Designing a minibinder against a DinB family protein

The target is a DinB family protein from Actinomycetota.

Target sequence: MTLSNDCEACGFVDEAVTMDDAVVALRGFGRRYRAPLTRFLPGEDGDVVLRERPAPGVWSALEYAAHVGEVFRWYDEWVRRSLEEDDPVIDAPTPDEAAEEGRYNEGDPGAVADAIAAHAEVLAATFEGVAAEHWQRCHIRRGQRRSVLFTARRAVHEGNHHLLDIGRGMRAVRLRARGTGS

Starting binder sequence: MSEREEKLEFGLDLADMRAYEFGIVNEKHFNKLLKKLKPDLEKFMDENDFDEDSVYEFVDEFVEEYFE

Structure prediction before any mutation:
Amino acid sequence: MTLSNDCEACGFVDEAVTMDDAVVALRGFGRRYRAPLTRFLPGEDGDVVLRERPAPGVWSALEYAAHVGEVFRWYDEWVRRSLEEDDPVIDAPTPDEAAEEGRYNEGDPGAVADAIAAHAEVLAATFEGVAAEHWQRCHIRRGQRRSVLFTARRAVHEGNHHLLDIGRGMRAVRLRARGTGS
Amino acid sequence: MSEREEKLEFGLDLADMRAYEFGIVNEKHFNKLLKKLKPDLEKFMDENDFDEDSVYEFVDEFVEEYFE
Repeated sequence: MTLSNDCEACGFVDEAVTMDDAVVALRGFGRRYRAPLTRFLPGEDGDVVLRERPAPGVWSALEYAAHVGEVFRWYDEWVRRSLEEDDPVIDAPTPDEAAEEGRYNEGDPGAVADAIAAHAEVLAATFEGVAAEHWQRCHIRRGQRRSVLFTARRAVHEGNHHLLDIGRGMRAVRLRARGTGS
Repeated sequence: MSEREEKLEFGLDLADMRAYEFGIVNEKHFNKLLKKLKPDLEKFMDENDFDEDSVYEFVDEFVEEYFE
């Protein structure tokens, strides 16, 4: 049985992503995430657009963005450990636990955008600096061995997928807000 | 930055957000969209009075037509 890391929902094709592709993608996320966090239509209540959850069990745009910033920071830390230790075991909170503990929906959108840009750049620079013979070095997360290359591909997937979540969620919230008048 | 430059950036940012709705998050395909949009948006802005509403409407129509 072959396990696929591809994603039909966002069109991610895992094996198509090279390390160079990941570096380029990571350096683009700062701009791509800043726009939805800081640009609003005339008369629009930005707090509503960013913080209202579009449906039960679905994060707000701000929560998804904060999560992405933390994923990039976590991945940098885990990759660096895998370059220094053999198969280090990572003990970190789940995304939901981190979002609750960090109160993501109460954060400052500009600060979240800044964190995404900064963390993505640090992670891109880390991947760029890893010699190819070390791309197979791994860390252990929840019982799964994850290489440096796997982590680079996951970072791209996380960044791409949550732009989709943000875009669709914000559209739903905007449509509700227009229906109530402004 | 000039008002024209500001509205151009606003329009390109709107295209980013609209492309995400259609599932176009691959940077290669996204950059192809922007390369087609930018000159058309610039021409629209050169030939018409513009504000955030008119730029929004132009970009919204462009992106919907692009994905039809």

All structures and binding outcomes here come from computation rather than experiment.

1. The first variant carries F10Y in the binder's first helix. The starting design has no reliable placement on the target, so F10 has no contacts to report. The variant ranks higher and becomes the best design so far. Y10 rests against target R39 and hydrogen-bonds to the backbone of target F40, suggesting that the added hydroxyl helps fix the binder in place.

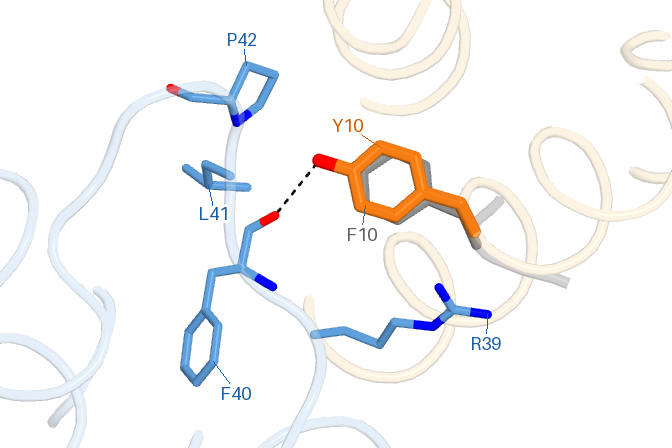
F10Y near target R39, F40, L41 and P42, with the old side chain gray, the new one orange and target residues blue. These views use one predicted model apiece and draw its polar contacts as dashes; some don't hold up in repeat predictions, and the text doesn't count them.

2. M17V/D40V changes two helices. In the first, M17 lies against target A35, P36 and R39; in the second, D40 makes no consistent target contact. Predicted affinity rises, and both substitutions are kept. V17 still meets A35 and P36, V40 finds no lasting partner, and the backbone of binder I24 gains a hydrogen bond to target R32. A shorter residue at 17 may let the helix settle closer, although neither substitution is tested alone.

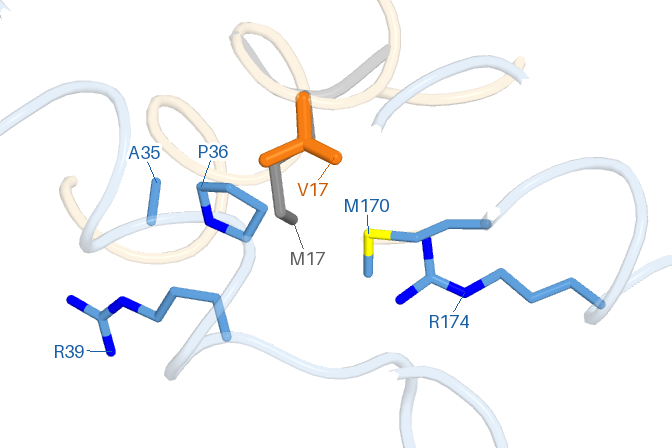
M17V beside target A35, P36 and R39.

3. E9M/E21Q replaces two first-helix glutamates. E9 grazes target R39, while E21 contacts target R168 and R171, with a backbone hydrogen bond to the former and a salt bridge to the latter. The variant ranks far lower and is dropped. It can no longer be placed reliably. Removing negative charge near these arginines may be responsible, but the two effects cannot be separated.

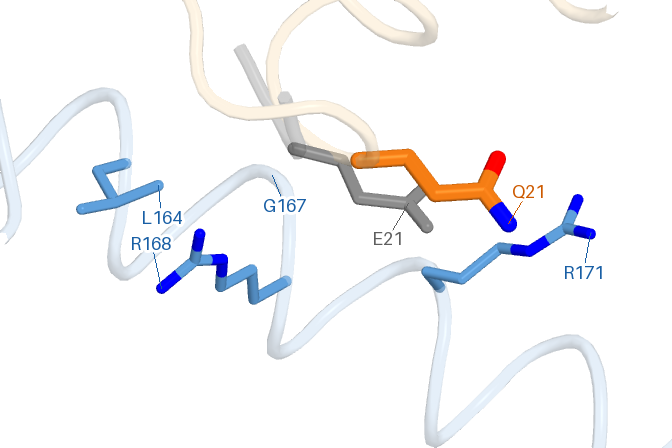
E21Q overlaid on the earlier design's pose, with target L164, G167, R168 and R171.

4. F30L alters a second-helix residue that only brushes target R32. The substitution is predicted to be advantageous and is carried forward. L30 touches R32 just as lightly. Elsewhere, binder E21 gains a salt bridge to target R174 and loses its backbone hydrogen bond to target R168, while binder D16 and Y20 lose, respectively, a salt bridge and packing with R32. These mixed changes do not clearly explain the gain.

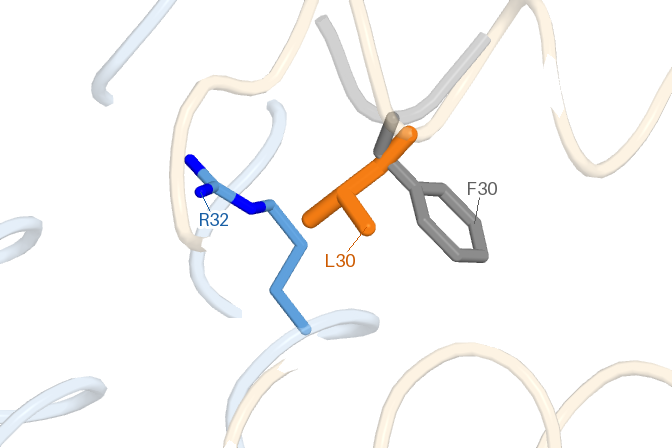
F30L next to target R32.

5. E9D shortens the binder glutamate that grazes target R39. The ranking is essentially unchanged, so E9 stays. D9 makes the same faint contact, which suggests that side-chain length matters little here when the charge is preserved.

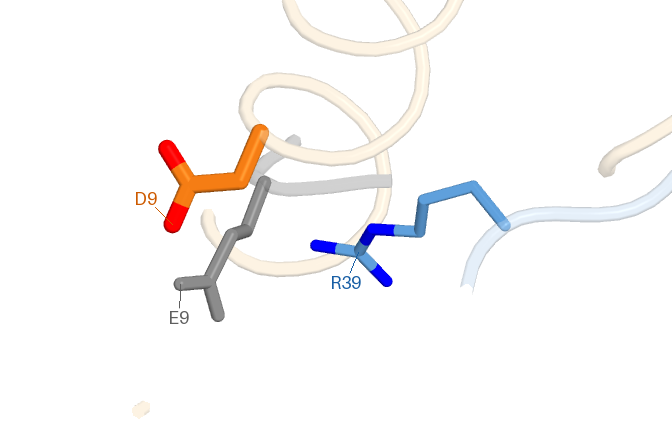
E9D alongside target R39.

6. F22H replaces a first-helix ring in marginal contact with target R171. Predicted affinity falls, and F22 is retained. H22 has no persistent contact with the target. So faint a lost contact is a thin explanation; the more hydrophobic phenylalanine may also support the binder's own fold.

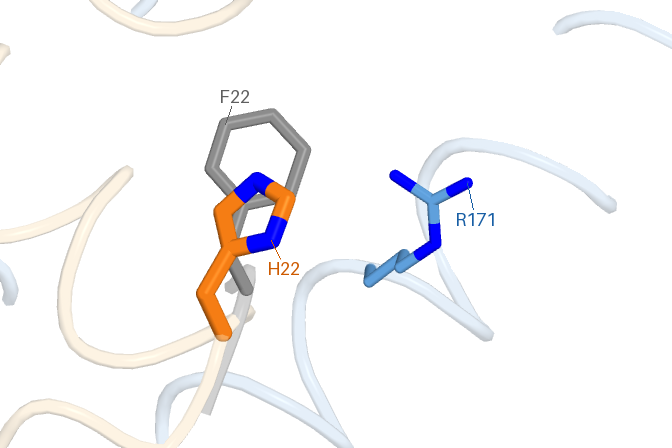
F22H with target R171.

7. D16Y puts an aromatic residue where a first-helix aspartate forms a salt bridge with target R31. This is predicted to be severely damaging and is not kept. No dependable bound arrangement emerges. The bulky, rigid ring may fit poorly here, and this variant alone cannot show whether the lost charge matters.

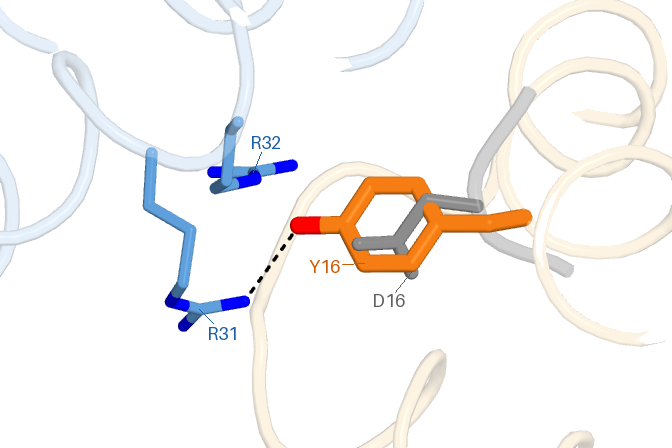
D16Y near target R31 and R32.

8. E27K reverses the charge of a second-helix residue that lies along target R32 and forms a salt bridge with it. Predicted affinity falls sharply, so E27 remains. K27 loses R32 and only skims target V24. Repulsion between the positively charged lysine and arginine is a likely cause.

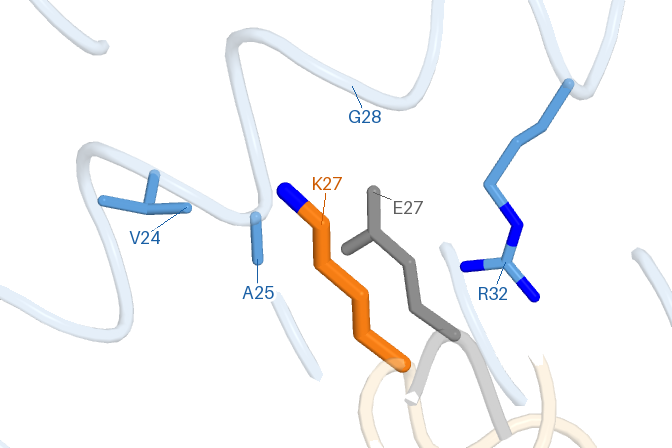
E27K with target V24, A25, G28 and R32.

9. V17I adds one carbon to the binder side chain resting on target A35 and P36. The variant ranks lower, and valine stays. I17 meets the same two residues, and binder E21 gains a salt bridge to target R171, so the contacts do not account for the decline. Perhaps the space over the alanine and proline best accommodates a compact side chain.

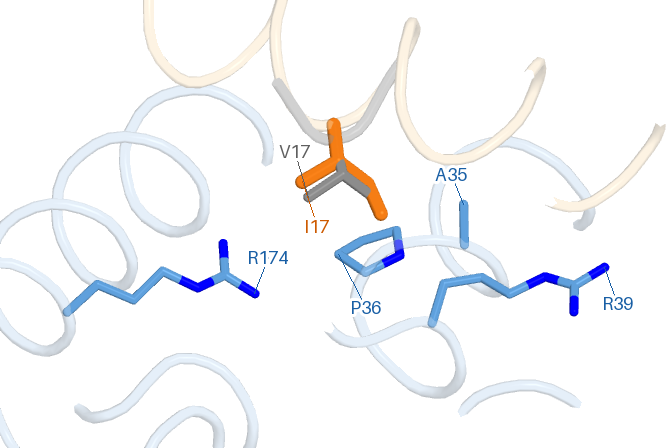
V17I beside target A35, P36, R39 and R174.

10. Y10H exchanges the binder ring that leans on target R39 and hydrogen-bonds to the backbone of target F40. It ranks far below the best design so far and is discarded. The binder's position on the target becomes uncertain. Histidine can form hydrogen bonds too, but it probably lacks the reach of tyrosine's hydroxyl.

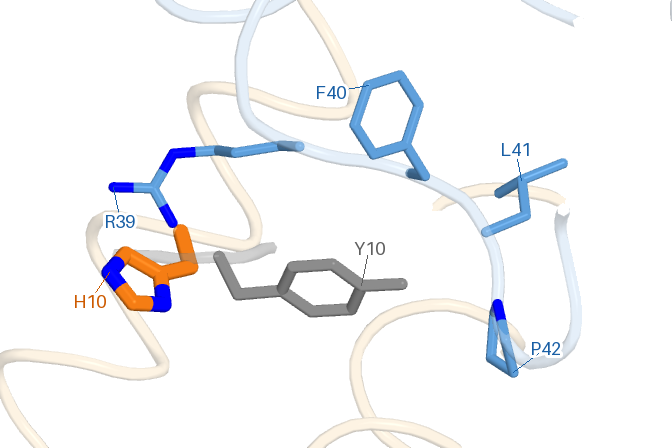
Y10H near target R39, F40, L41 and P42.

11. D16L puts an aliphatic side chain in place of the binder aspartate paired with target R31. Predicted affinity rises, making this the best design so far. L16 packs against R31, binder Y20 regains its packing with target R32, and binder E6 and E21 form salt bridges with target R39 and R171, respectively. Arginine has a hydrocarbon stem beneath its charged tip, which leucine may suit. Charge at 16 thus appears dispensable, pointing to size or shape as the trouble with tyrosine.

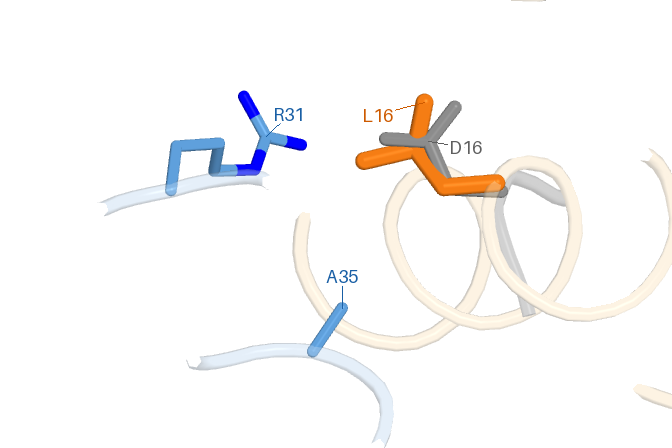
D16L next to target R31 and A35.

12. D13G removes a first-helix side chain that forms salt bridges with target R31 and R39 and sits against target A35 and R39. The substitution is predicted to be highly damaging, and D13 is kept. G13 makes only glancing contact with A35 and R39. Binder E6 loses its salt bridge to R39, binder L16 shifts from R31 to A35, and binder E9 gains a backbone hydrogen bond to R39. The lost charge pairing probably matters, and glycine may also loosen the helix.

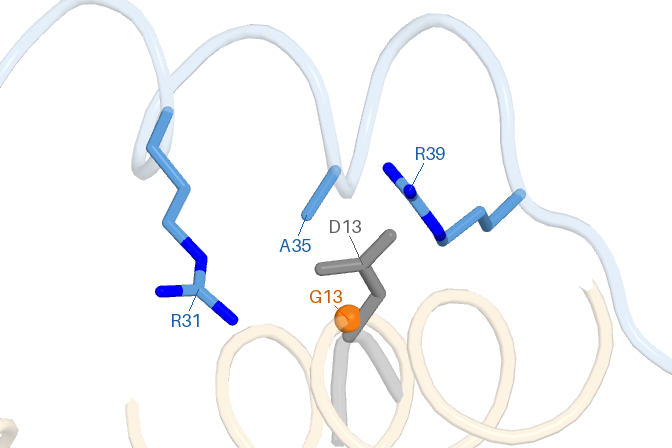
D13G with target R31, A35 and R39.

13. D13Y/Y20K changes that same aspartate together with binder Y20, which hydrogen-bonds to the backbone of target R32 and nestles against target R32, P36 and L163. The variant ranks far lower and is set aside. It yields no trustworthy placement. Losing an acid and adding a lysine plausibly clashes with the target's arginines, and the ring at 20 is gone too, but neither substitution can be blamed individually.

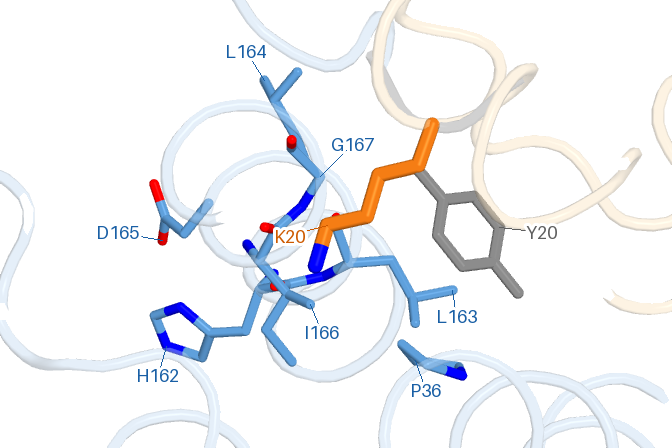
Y20K overlaid on the earlier design's pose, with target P36 and H162 through G167.

14. Y10V/Y56L replaces two binder tyrosines. Y10 engages target R39 and the F40 backbone, while Y56, in the third helix, covers target L41 and P42. Predicted affinity falls steeply, and both tyrosines stay. V10 still touches R39 but lacks the hydrogen bond, and L56 reaches only P42. Binder L16 and D60 gain contacts with target A35 and L41, respectively, but binder E6 and E21 lose their salt bridges and binder V25 leaves target N160. A poorer fit to the target loop is a plausible cause, though each substitution's share is unknown.

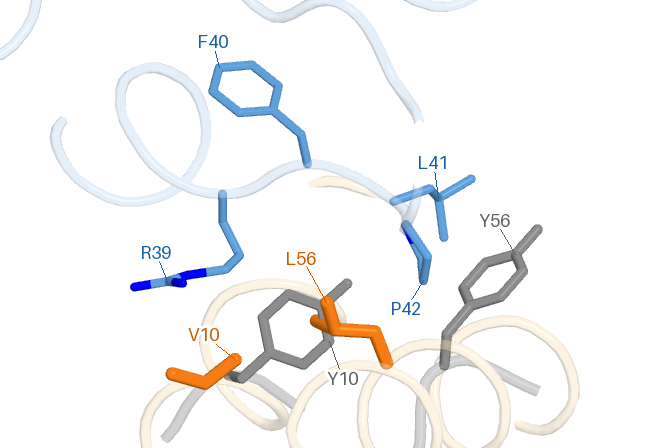
Y10V/Y56L beside target R39, F40, L41 and P42.

15. D53F places a ring at a third-helix position that contacts target P42. The substitution is predicted to be tolerated, with about the same ranking, and is not adopted. F53 also rests on P42. Binder L16 gains contact with target A35, while binder E21 loses its salt bridge to target R171 and binder L30 its packing with target R32. The extra hydrophobic surface seems to bring no net benefit.

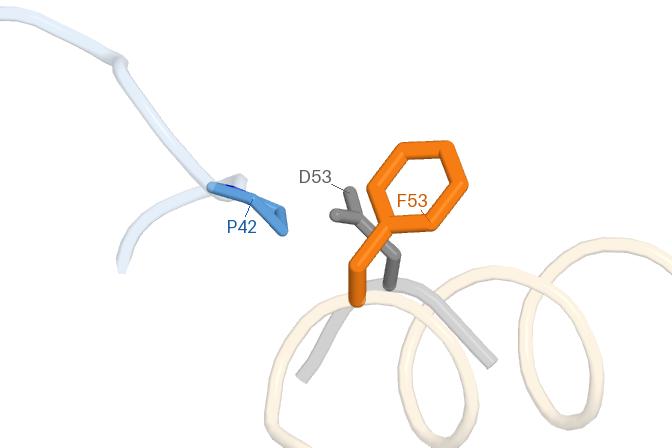
D53F next to target P42.

The best design overall is variant 11, which carries F10Y/D16L/M17V/F30L/D40V. It ranks far higher than the starting design, and its interface is predicted with confidence.

Final binder sequence: MSEREEKLEYGLDLALVRAYEFGIVNEKHLNKLLKKLKPVLEKFMDENDFDEDSVYEFVDEFVEEYFE

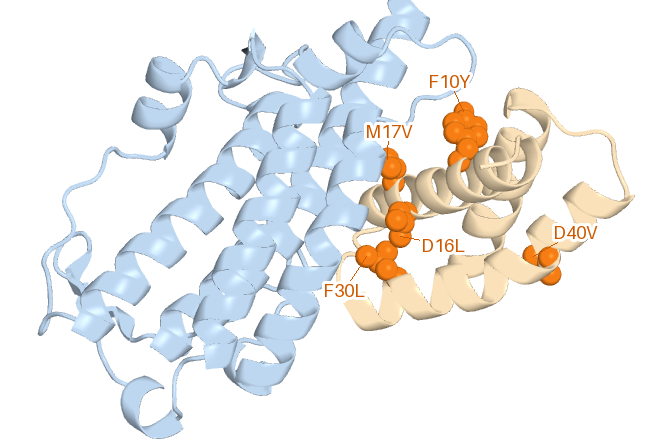
The whole final complex, with the target pale blue, the binder pale orange and side chains that differ from the start as orange spheres.

The predictions favor a binder whose first helix meets this arginine-rich surface with a mixture of acids, tyrosines and aliphatic residues. Binder position 10 prefers tyrosine, which reaches both target R39 and the F40 backbone. Position 13 favors aspartate, bridging target R31 and R39. Leucine does best at 16, against target R31, and compact valine at 17, over target A35 and P36. In the second helix, E27 and L30 are favored beside target R32.

The modelled interface also rests on binder Y20 against target R32, P36 and L163, binder E21 paired with target R171, and binder Y56 over target L41 and P42, although these were changed only in double substitutions. Binder E6, paired with target R39, and binder V25, against target N160, L163 and L164, were never varied. Binder position 9 accepts either acid, and 53 accepts aspartate or phenylalanine.

On the binder, the predictions argue against histidine at 10 or 22, glycine at 13, tyrosine at 16, isoleucine at 17 and lysine at 27. They generally favor keeping acids opposite the target's arginines, with position 16 showing that a well-fitting hydrophobic side chain can sometimes outrank a salt bridge.